A histidine on an exposed loop marks this site on the large ribosomal subunit protein bL9 from an unclassified Parcubacteria group organism. Beside it run a helix and a strand that mix leucines with glutamates. The binder is a 65-residue minibinder. All structures and effects described here come from computer prediction, and none is measured.

The target sequence, which may be just one domain of the protein: MKVVLLENVKNLGQAGEVVEVADGYARNFLFPRELAAVATGSHARTAEAQKARATRASEEELATMQRLAELTDQKTIRLERPLGPQEKLHGAVTAKEVVAAIENALHISLPADVVRLPLPIHEPGQHTVTLEFPHGLEAEVTVVVGGKLQDAPRSRKEKTDGGKA

The starting binder: SMEGFAPEVVDLILRARGKMRAGRSEEIFQEVLMAAHHAKDPREKAALEETVRQLQRQMRKERAQ

Folding the sequences together gives this model.
């Protein structure tokens, strides 16, 4: 008989799925435990619609990842970081900061942990960073880290505060 | 090695290699990507994902020419 699952049942299916089971299994195990109910044609149509929706959502997520990979690939992103001693940055640039810089520059949202950065960036200059998306999708981004001087400011930059001829 | 892979997976990977050699990588990219997405066998999935990476790198070269 066809039954609709009311809860996830190991080795049988997830809640909301319509499955074919032996009549005795349904009547003596599933129904008494409220794990399933008799499926109607309405349940079958609902289960098929839910499966189709899940398939579309999965394919749409893949298309989104592909679009993100294409948008980011071969882009150059600039990032400023204060200079510390010995021509090193005043604090290393992390993978999370690289993601934020790309998101801000391109006005996109990236998955967590998409940036592959084995070591944080400690030096100014050009750095090639790989983005790893699902299913083998990749992008290469050039991150240009500029060294920013961080001396104590003496005053505001009011270069046009009282311009006169 | 593709030993033990389903014939359709072997065929797809070989066709992808042929497309890359011909400078036509974009023609097969979506088919390989969808195959990697749907693959159930971990060895087949890994090979398809590597093929996706190879296609992307080759497509970058093809677009720069």
């Amino acid at each position: 008989m066809k039954v609709v699952l009311l809860e996830n049942v190991k080795n049988l299916g997830q809640a909301g799925e319509v499955v074919e089971v032996a009549d005795g299994y349904a009547r003596n195990f599933l129904f008494p435990r409220e794990l399933a109910a008799v499926a109607t044609g309405s349940h079958a149509r609902t289960a098929e619609a839910q499966k189709a929706r899940a398939t579309r959502a999965s394919e749409e997520e893949l298309a989104t990842m592909q679009r993100l990979a294409e948008l980011t690939d071969q882009k150059t992103i600039r990032l400023e970081r204060p200079l510390g001693p010995q021509e090193k940055l005043h604090g290393a640039v992390t993978a999370k900061e690289v993601v934020a810089a790309i998101e801000n520059a391109l006005h996109i949202s990236l998955p967590a942990d998409v940036v592959r950065l084995p070591l944080p960036i400690h030096e100014p200059g050009q750095h090639t960073v790989t983005l790893e998306f699902p299913h083998g999708l990749e992008a290469e981004v050039t991150v240009v880290v500029g060294g920013k001087l961080q001396d104590a400011p003496r005053s505001r930059k009011e270069k046009t505060d009282g311009g006169k001829a | 090695s593709m030993e033990g892979f389903a014939p359709e997976v072997v065929d797809l990977i070989l066709r992808a290699r042929g497309k890359m050699r011909a400078g036509r990588s974009e023609e097969i990219f979506q088919e390989v990507l969808m195959a990697a997405h749907h693959a159930k066998d971990p060895r087949e999935k890994a090979a398809l994902e590597e093929t996706v990476r190879q296609l992307q790198r080759q497509m970058r070269k093809e677009r720069a020419q």

At the start, the binder's second helix lies against the target helix bearing S58, E59, L62 and Q66, and also reaches the target's loop histidine, H135, and strand leucine, L137. The binder's third helix follows the target from H135 to E140 and meets a loop carrying D73 and Q74. Each trial makes one mutation in the current lead, initially the starting binder, and is compared with that lead.

Is predicted binding preserved in the variant with Q to V at position 56? Preserved and improved. On the binder's third helix, Q56 rests against target L137 and E138 and hydrogen bonds to the E138 backbone. Valine keeps only the packing against E138. Nearby, binder E49 replaces binder K45 as a hydrogen-bond partner of target H135, and binder V52 gains contact with that histidine. A compact side chain may let the helix settle better. This variant becomes the current lead.

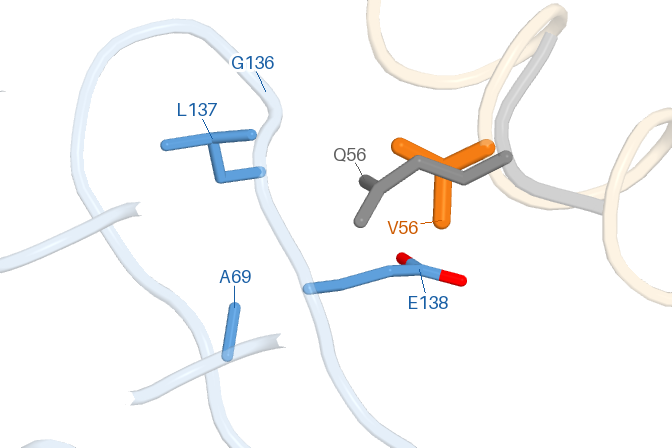
Q to V at position 56 near target A69, G136, L137 and E138, with the old side chain gray, the new one orange and target residues blue. The close-ups each come from a single predicted structure, whose polar contacts are dashed; some don't hold up in repeat predictions, and the text doesn't count them.

Does modelled binding survive E to D at position 49 intact? Yes, intact. The shorter acid on the third helix still touches and hydrogen bonds to target H135, so the extra length of glutamate seems unnecessary. With no clear gain, the lead keeps E49.

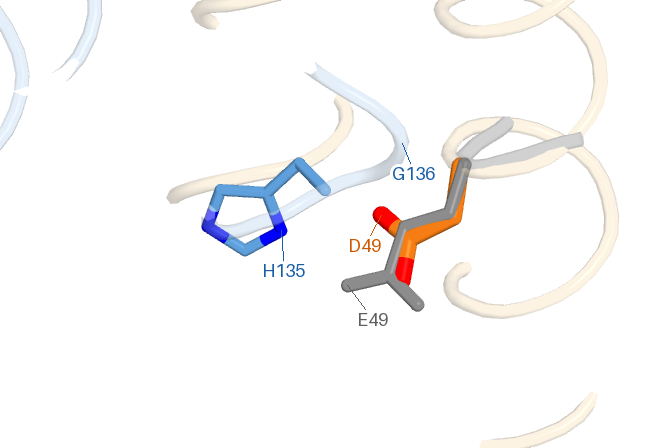
E to D at position 49, beside target H135 and G136.

Is predicted binding preserved, improved, or reduced following R to Q at position 57? Reduced. R57, on the third helix, lies against target E138 and forms a salt bridge with it. Neutral, shorter glutamine only grazes that glutamate, and binder R60 loses touch with target Q74. The lost charge pair is the likely cost, and R57 stays.

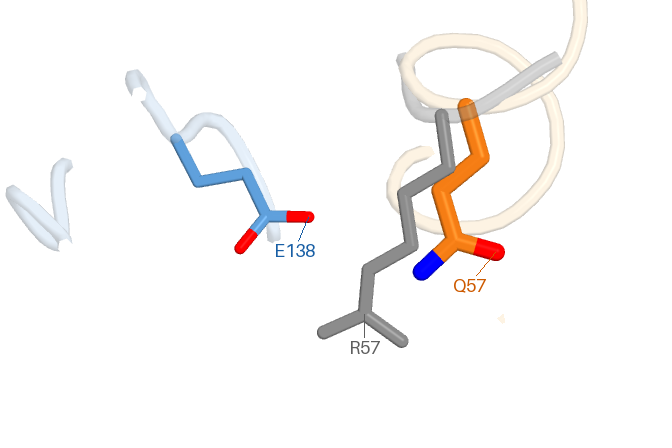
R to Q at position 57, with target E138.

What is the expected affinity change for L to K at position 33? A large decrease. From the second helix, L33 nestles among target L62, Q66 and L137. With lysine, the model finds no reliable way to dock the binder. Burying a charge between leucines is probably too costly, and the mutation is dropped.

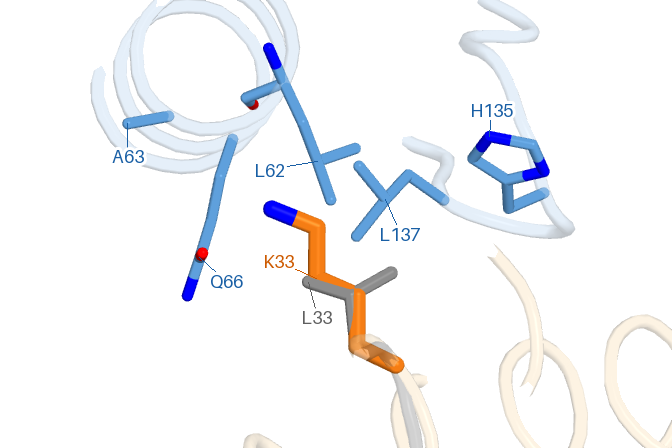
L to K at position 33, overlaid on the earlier design's pose, with target L62, A63, Q66, H135 and L137.

Is Q to L at position 30 a help, a hindrance, or neither for predicted binding? A major hindrance. Q30, on the second helix, hydrogen bonds to target Q66. Leucine cannot, and leans on target L62 and A63 instead. Binder H37 and H38 lose their hydrogen bonds to target S58 and E59, respectively, while binder E26 comes near the like-charged target E70. The glutamine may hold the helices in register, and it is retained.

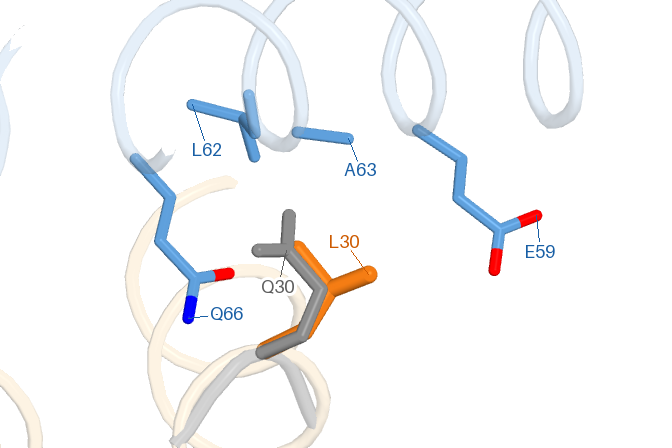
Q to L at position 30, with the old binder overlaid on the new pose, near target E59, L62, A63 and Q66.

Is modelled binding preserved in the variant with V to Y at position 56? No, it is greatly reduced. Valine sits against target E138, whereas tyrosine leaves the binder's placement uncertain. A bulky ring plausibly lacks room between the third helix and the target strand. The lead keeps V56.

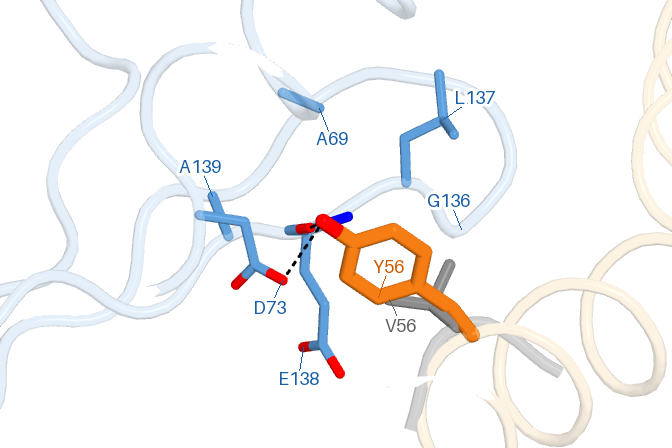
V to Y at position 56, near target A69, D73 and G136 through A139.

Does predicted binding survive H to V at position 37 intact? Yes, essentially intact. H37, on the second helix, touches target S58, L62 and H135 and hydrogen bonds to the serine and histidine. Valine keeps only the packing on L62 and H135, and binder M34 and H38 lose hold of target E59. Nonpolar contact apparently can stand in for the hydrogen bonds, but the lead is unchanged.

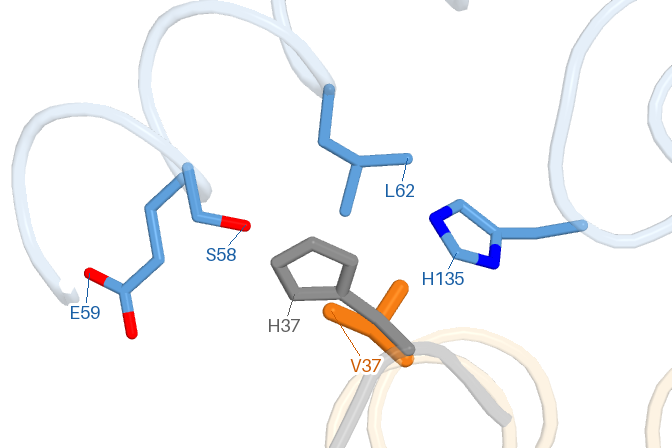
H to V at position 37, among target S58, E59, L62 and H135.

Is computed binding preserved, improved, or reduced following F to Y at position 29? Sharply reduced. Both rings reach from the second helix to target Q66 and L137, differing only by a hydroxyl. The contacts do not explain the drop. F29 remains.

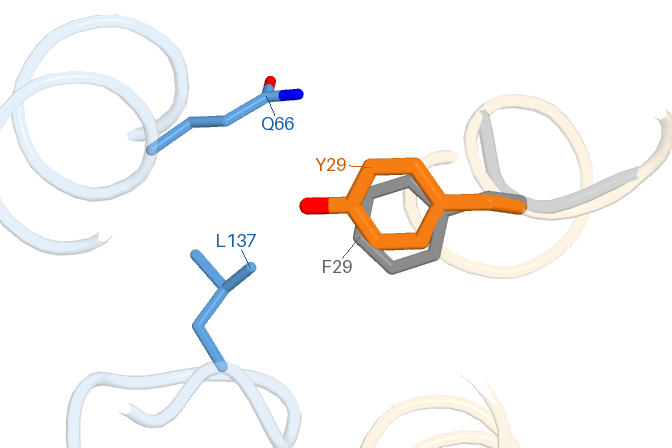
F to Y at position 29, with the old binder overlaid on the new pose, beside target Q66 and L137.

What is the expected affinity change for H to L at position 37? An increase. Leucine gives up histidine's hydrogen bonds but keeps contact with target S58, L62 and H135 and adds E59. It reaches farther than valine and probably fills the space between the target's helix and loop more fully. This variant becomes the current lead, carrying V56 and L37.

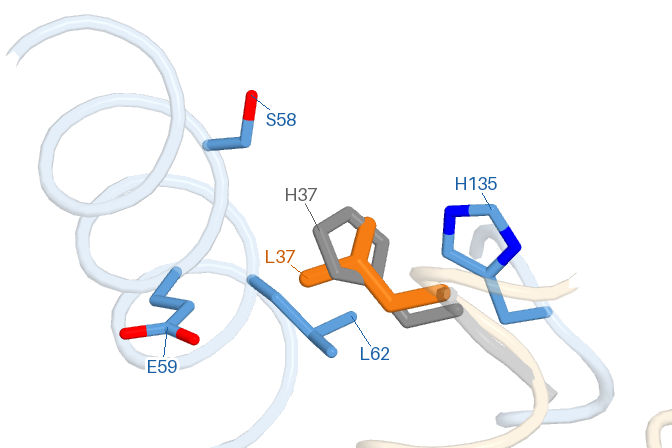
H to L at position 37, among target S58, E59, L62 and H135.

Does L to F at position 33 help predicted binding, hinder it, or do neither? It hinders it severely. Leucine's fit against target L62, Q66 and L137 gives way to a complex the model cannot place with confidence. Since phenylalanine is also hydrophobic, size and shape seem to matter here as well as the absence of charge. L33 stays.

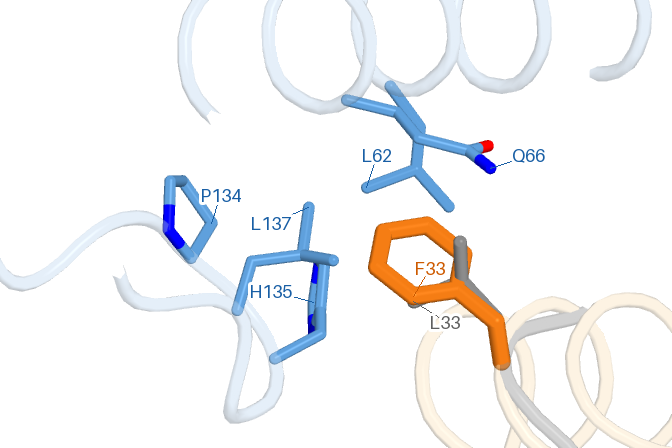
L to F at position 33, overlaid on the earlier design's pose, with target L62, Q66, P134, H135 and L137.

Is predicted binding preserved in the variant with E to Y at position 49? No, it falls steeply. Glutamate touches and hydrogen bonds to target H135, but tyrosine yields no dependable binding arrangement. Its ring may crowd a loop that accommodates either acid. The mutation is discarded.

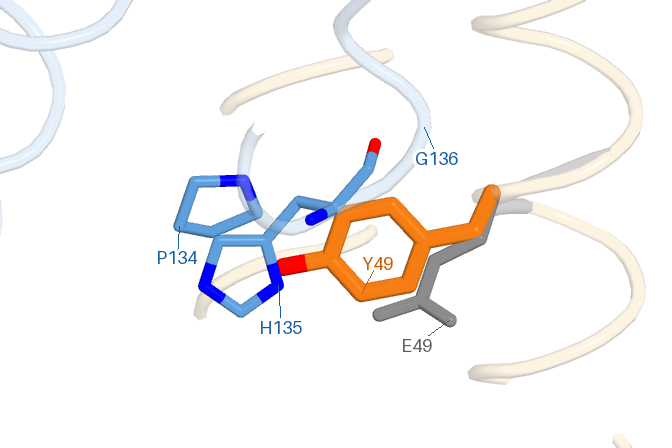
E to Y at position 49, overlaid on the earlier design's pose, with target P134, H135 and G136.

Does modelled binding survive A to D at position 36 intact? Yes, about as before. Alanine on the second helix only brushes target H135, while aspartate presses against it and forms a hydrogen bond. However, binder L37 loses contact with H135, and binder H38 with target E59. The gains and losses may cancel, and the lead keeps A36.

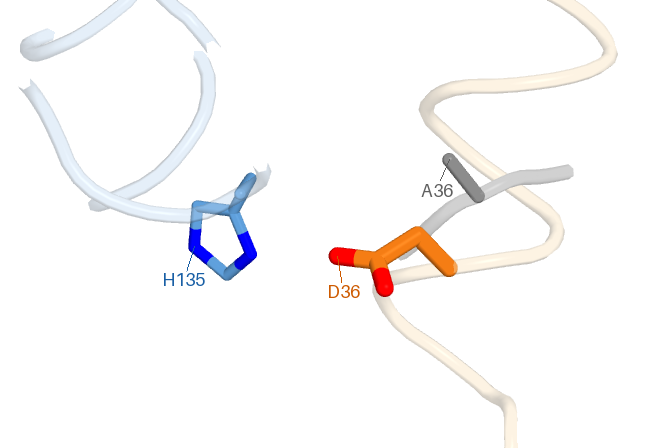
A to D at position 36, beside target H135.

Is predicted binding preserved, improved, or reduced following L to E at position 37? Heavily reduced. Leucine lies among target S58, E59, L62 and H135, whereas glutamate leaves the docking unresolved. A negative charge is probably unwelcome next to both the acidic E59 and the nonpolar L62. L37 is kept.

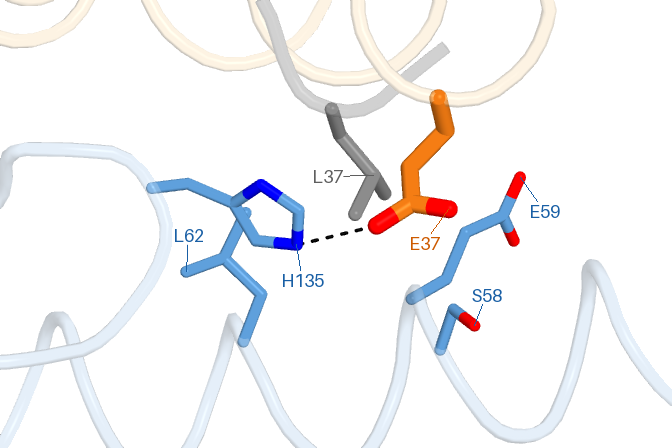
L to E at position 37, among target S58, E59, L62 and H135.

What is the expected affinity change for F to D at position 29? None to speak of. Phenylalanine touches target L137, while aspartate makes no lasting contact with the target, and binder L33 slips off target Q66. The ring thus seems dispensable, which makes the tyrosine result harder to explain. The lead retains F29.

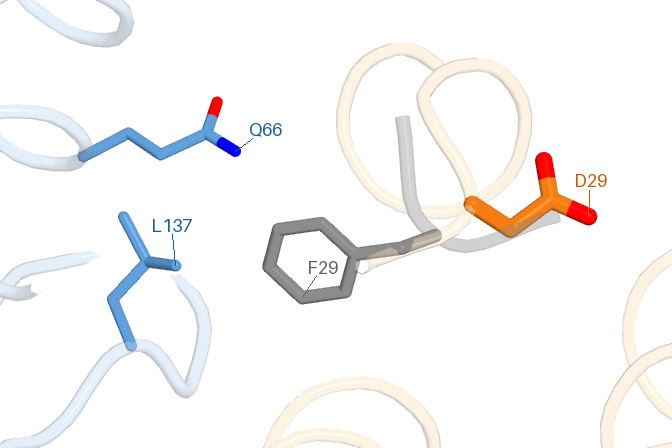
F to D at position 29, near target Q66 and L137.

What is the verdict on R to K at position 60: a help, a hindrance, or neither for predicted binding? A hindrance. Late in the third helix, R60 forms salt bridges with target D73, E138 and E140 and rests against Q74 and E140. Lysine keeps only the bridge to D73, and binder L33 loses contact with target Q66. Arginine's broad guanidinium group likely spans this acidic cluster as a single amine cannot, so R60 stays.

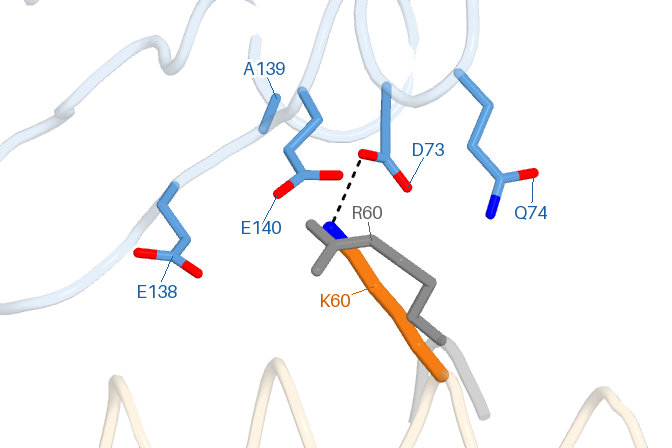
R to K at position 60, with target D73, Q74, E138, A139 and E140.

Is computed binding preserved in the variant with R to M at position 57? No, it is reduced. Methionine replaces the salt bridge to target E138 with no persistent contact, and binder R60 lets go of target Q74 and its own bridge to E138. Polar and nonpolar neutral replacements both fall short, suggesting that the charge matters. The lead keeps R57.

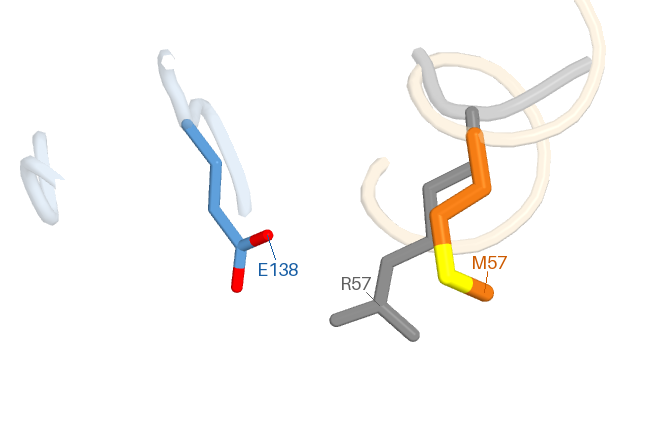
R to M at position 57, with target E138.

Does predicted binding survive E to Q at position 49 intact? Yes, essentially intact. The amide touches and hydrogen bonds to target H135 as the acid does, though binder L33 loses contact with target Q66. This position appears to need a modest polar partner for the histidine, charged or not. E49 remains.

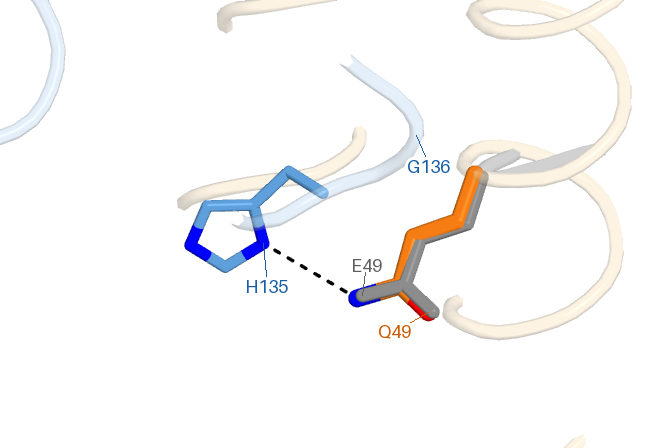
E to Q at position 49, beside target H135 and G136.

Is modelled binding preserved, improved, or reduced following M to Q at position 34? Greatly reduced. From the second helix, methionine lies against target E59, whereas glutamine only skims E59 and L62. Binder L33 also loses contact with target Q66, but that happens in harmless variants too. The likelier cause is the loss of methionine's nonpolar packing on the target helix. M34 is retained.

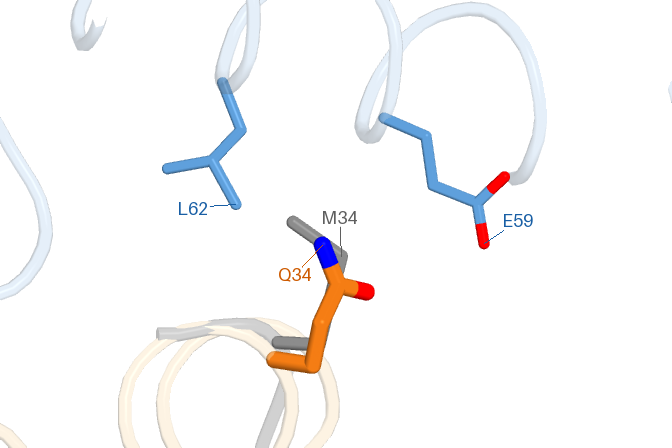
M to Q at position 34, near target E59 and L62.

What is the expected affinity change for L to F at position 37? A decrease. The ring touches the same target residues as leucine: S58, E59, L62 and H135. Yet binder H38 no longer packs against target E59, and binder R60 loses its salt bridge to target E138. The extra bulk may nudge the binder out of its best seating, and L37 stays.

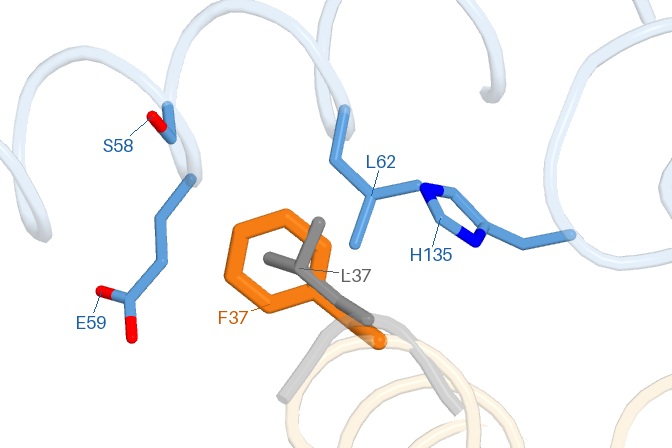
L to F at position 37, among target S58, E59, L62 and H135.

The best design overall combines Q to V at position 56 with H to L at position 37. Its predicted binding is far better than that of the starting binder, and its interface is modelled with confidence.

The final binder: SMEGFAPEVVDLILRARGKMRAGRSEEIFQEVLMAALHAKDPREKAALEETVRQLVRQMRKERAQ

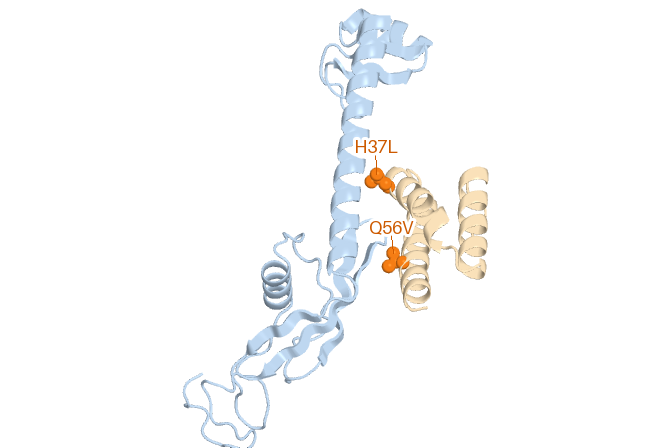
The whole final complex, with the target pale blue, the binder pale orange and the side chains that differ from the start as orange spheres.

For this target, the predictions favor well-fitted nonpolar side chains at the center of the interface. They prefer leucine at binder position 33, against target L62 and L137, and at 37, between the target helix and H135. Methionine suits position 34 beside target E59, and compact valine suits 56 beside target E138.

Around that center, they favor specific polar partners: glutamine at binder position 30 for target Q66, glutamate, aspartate or glutamine at 49 for target H135, and arginines at 57 and 60 for the acidic patch of target D73, E138 and E140. Binder position 36 accepts alanine or aspartate, and 29 accepts phenylalanine or aspartate but not tyrosine.

The predictions argue against bulky aromatics at binder positions 33, 37, 49 and 56, against lysine at 33 or glutamate at 37, and against trading away Q30, M34 or either interface arginine at 57 and 60.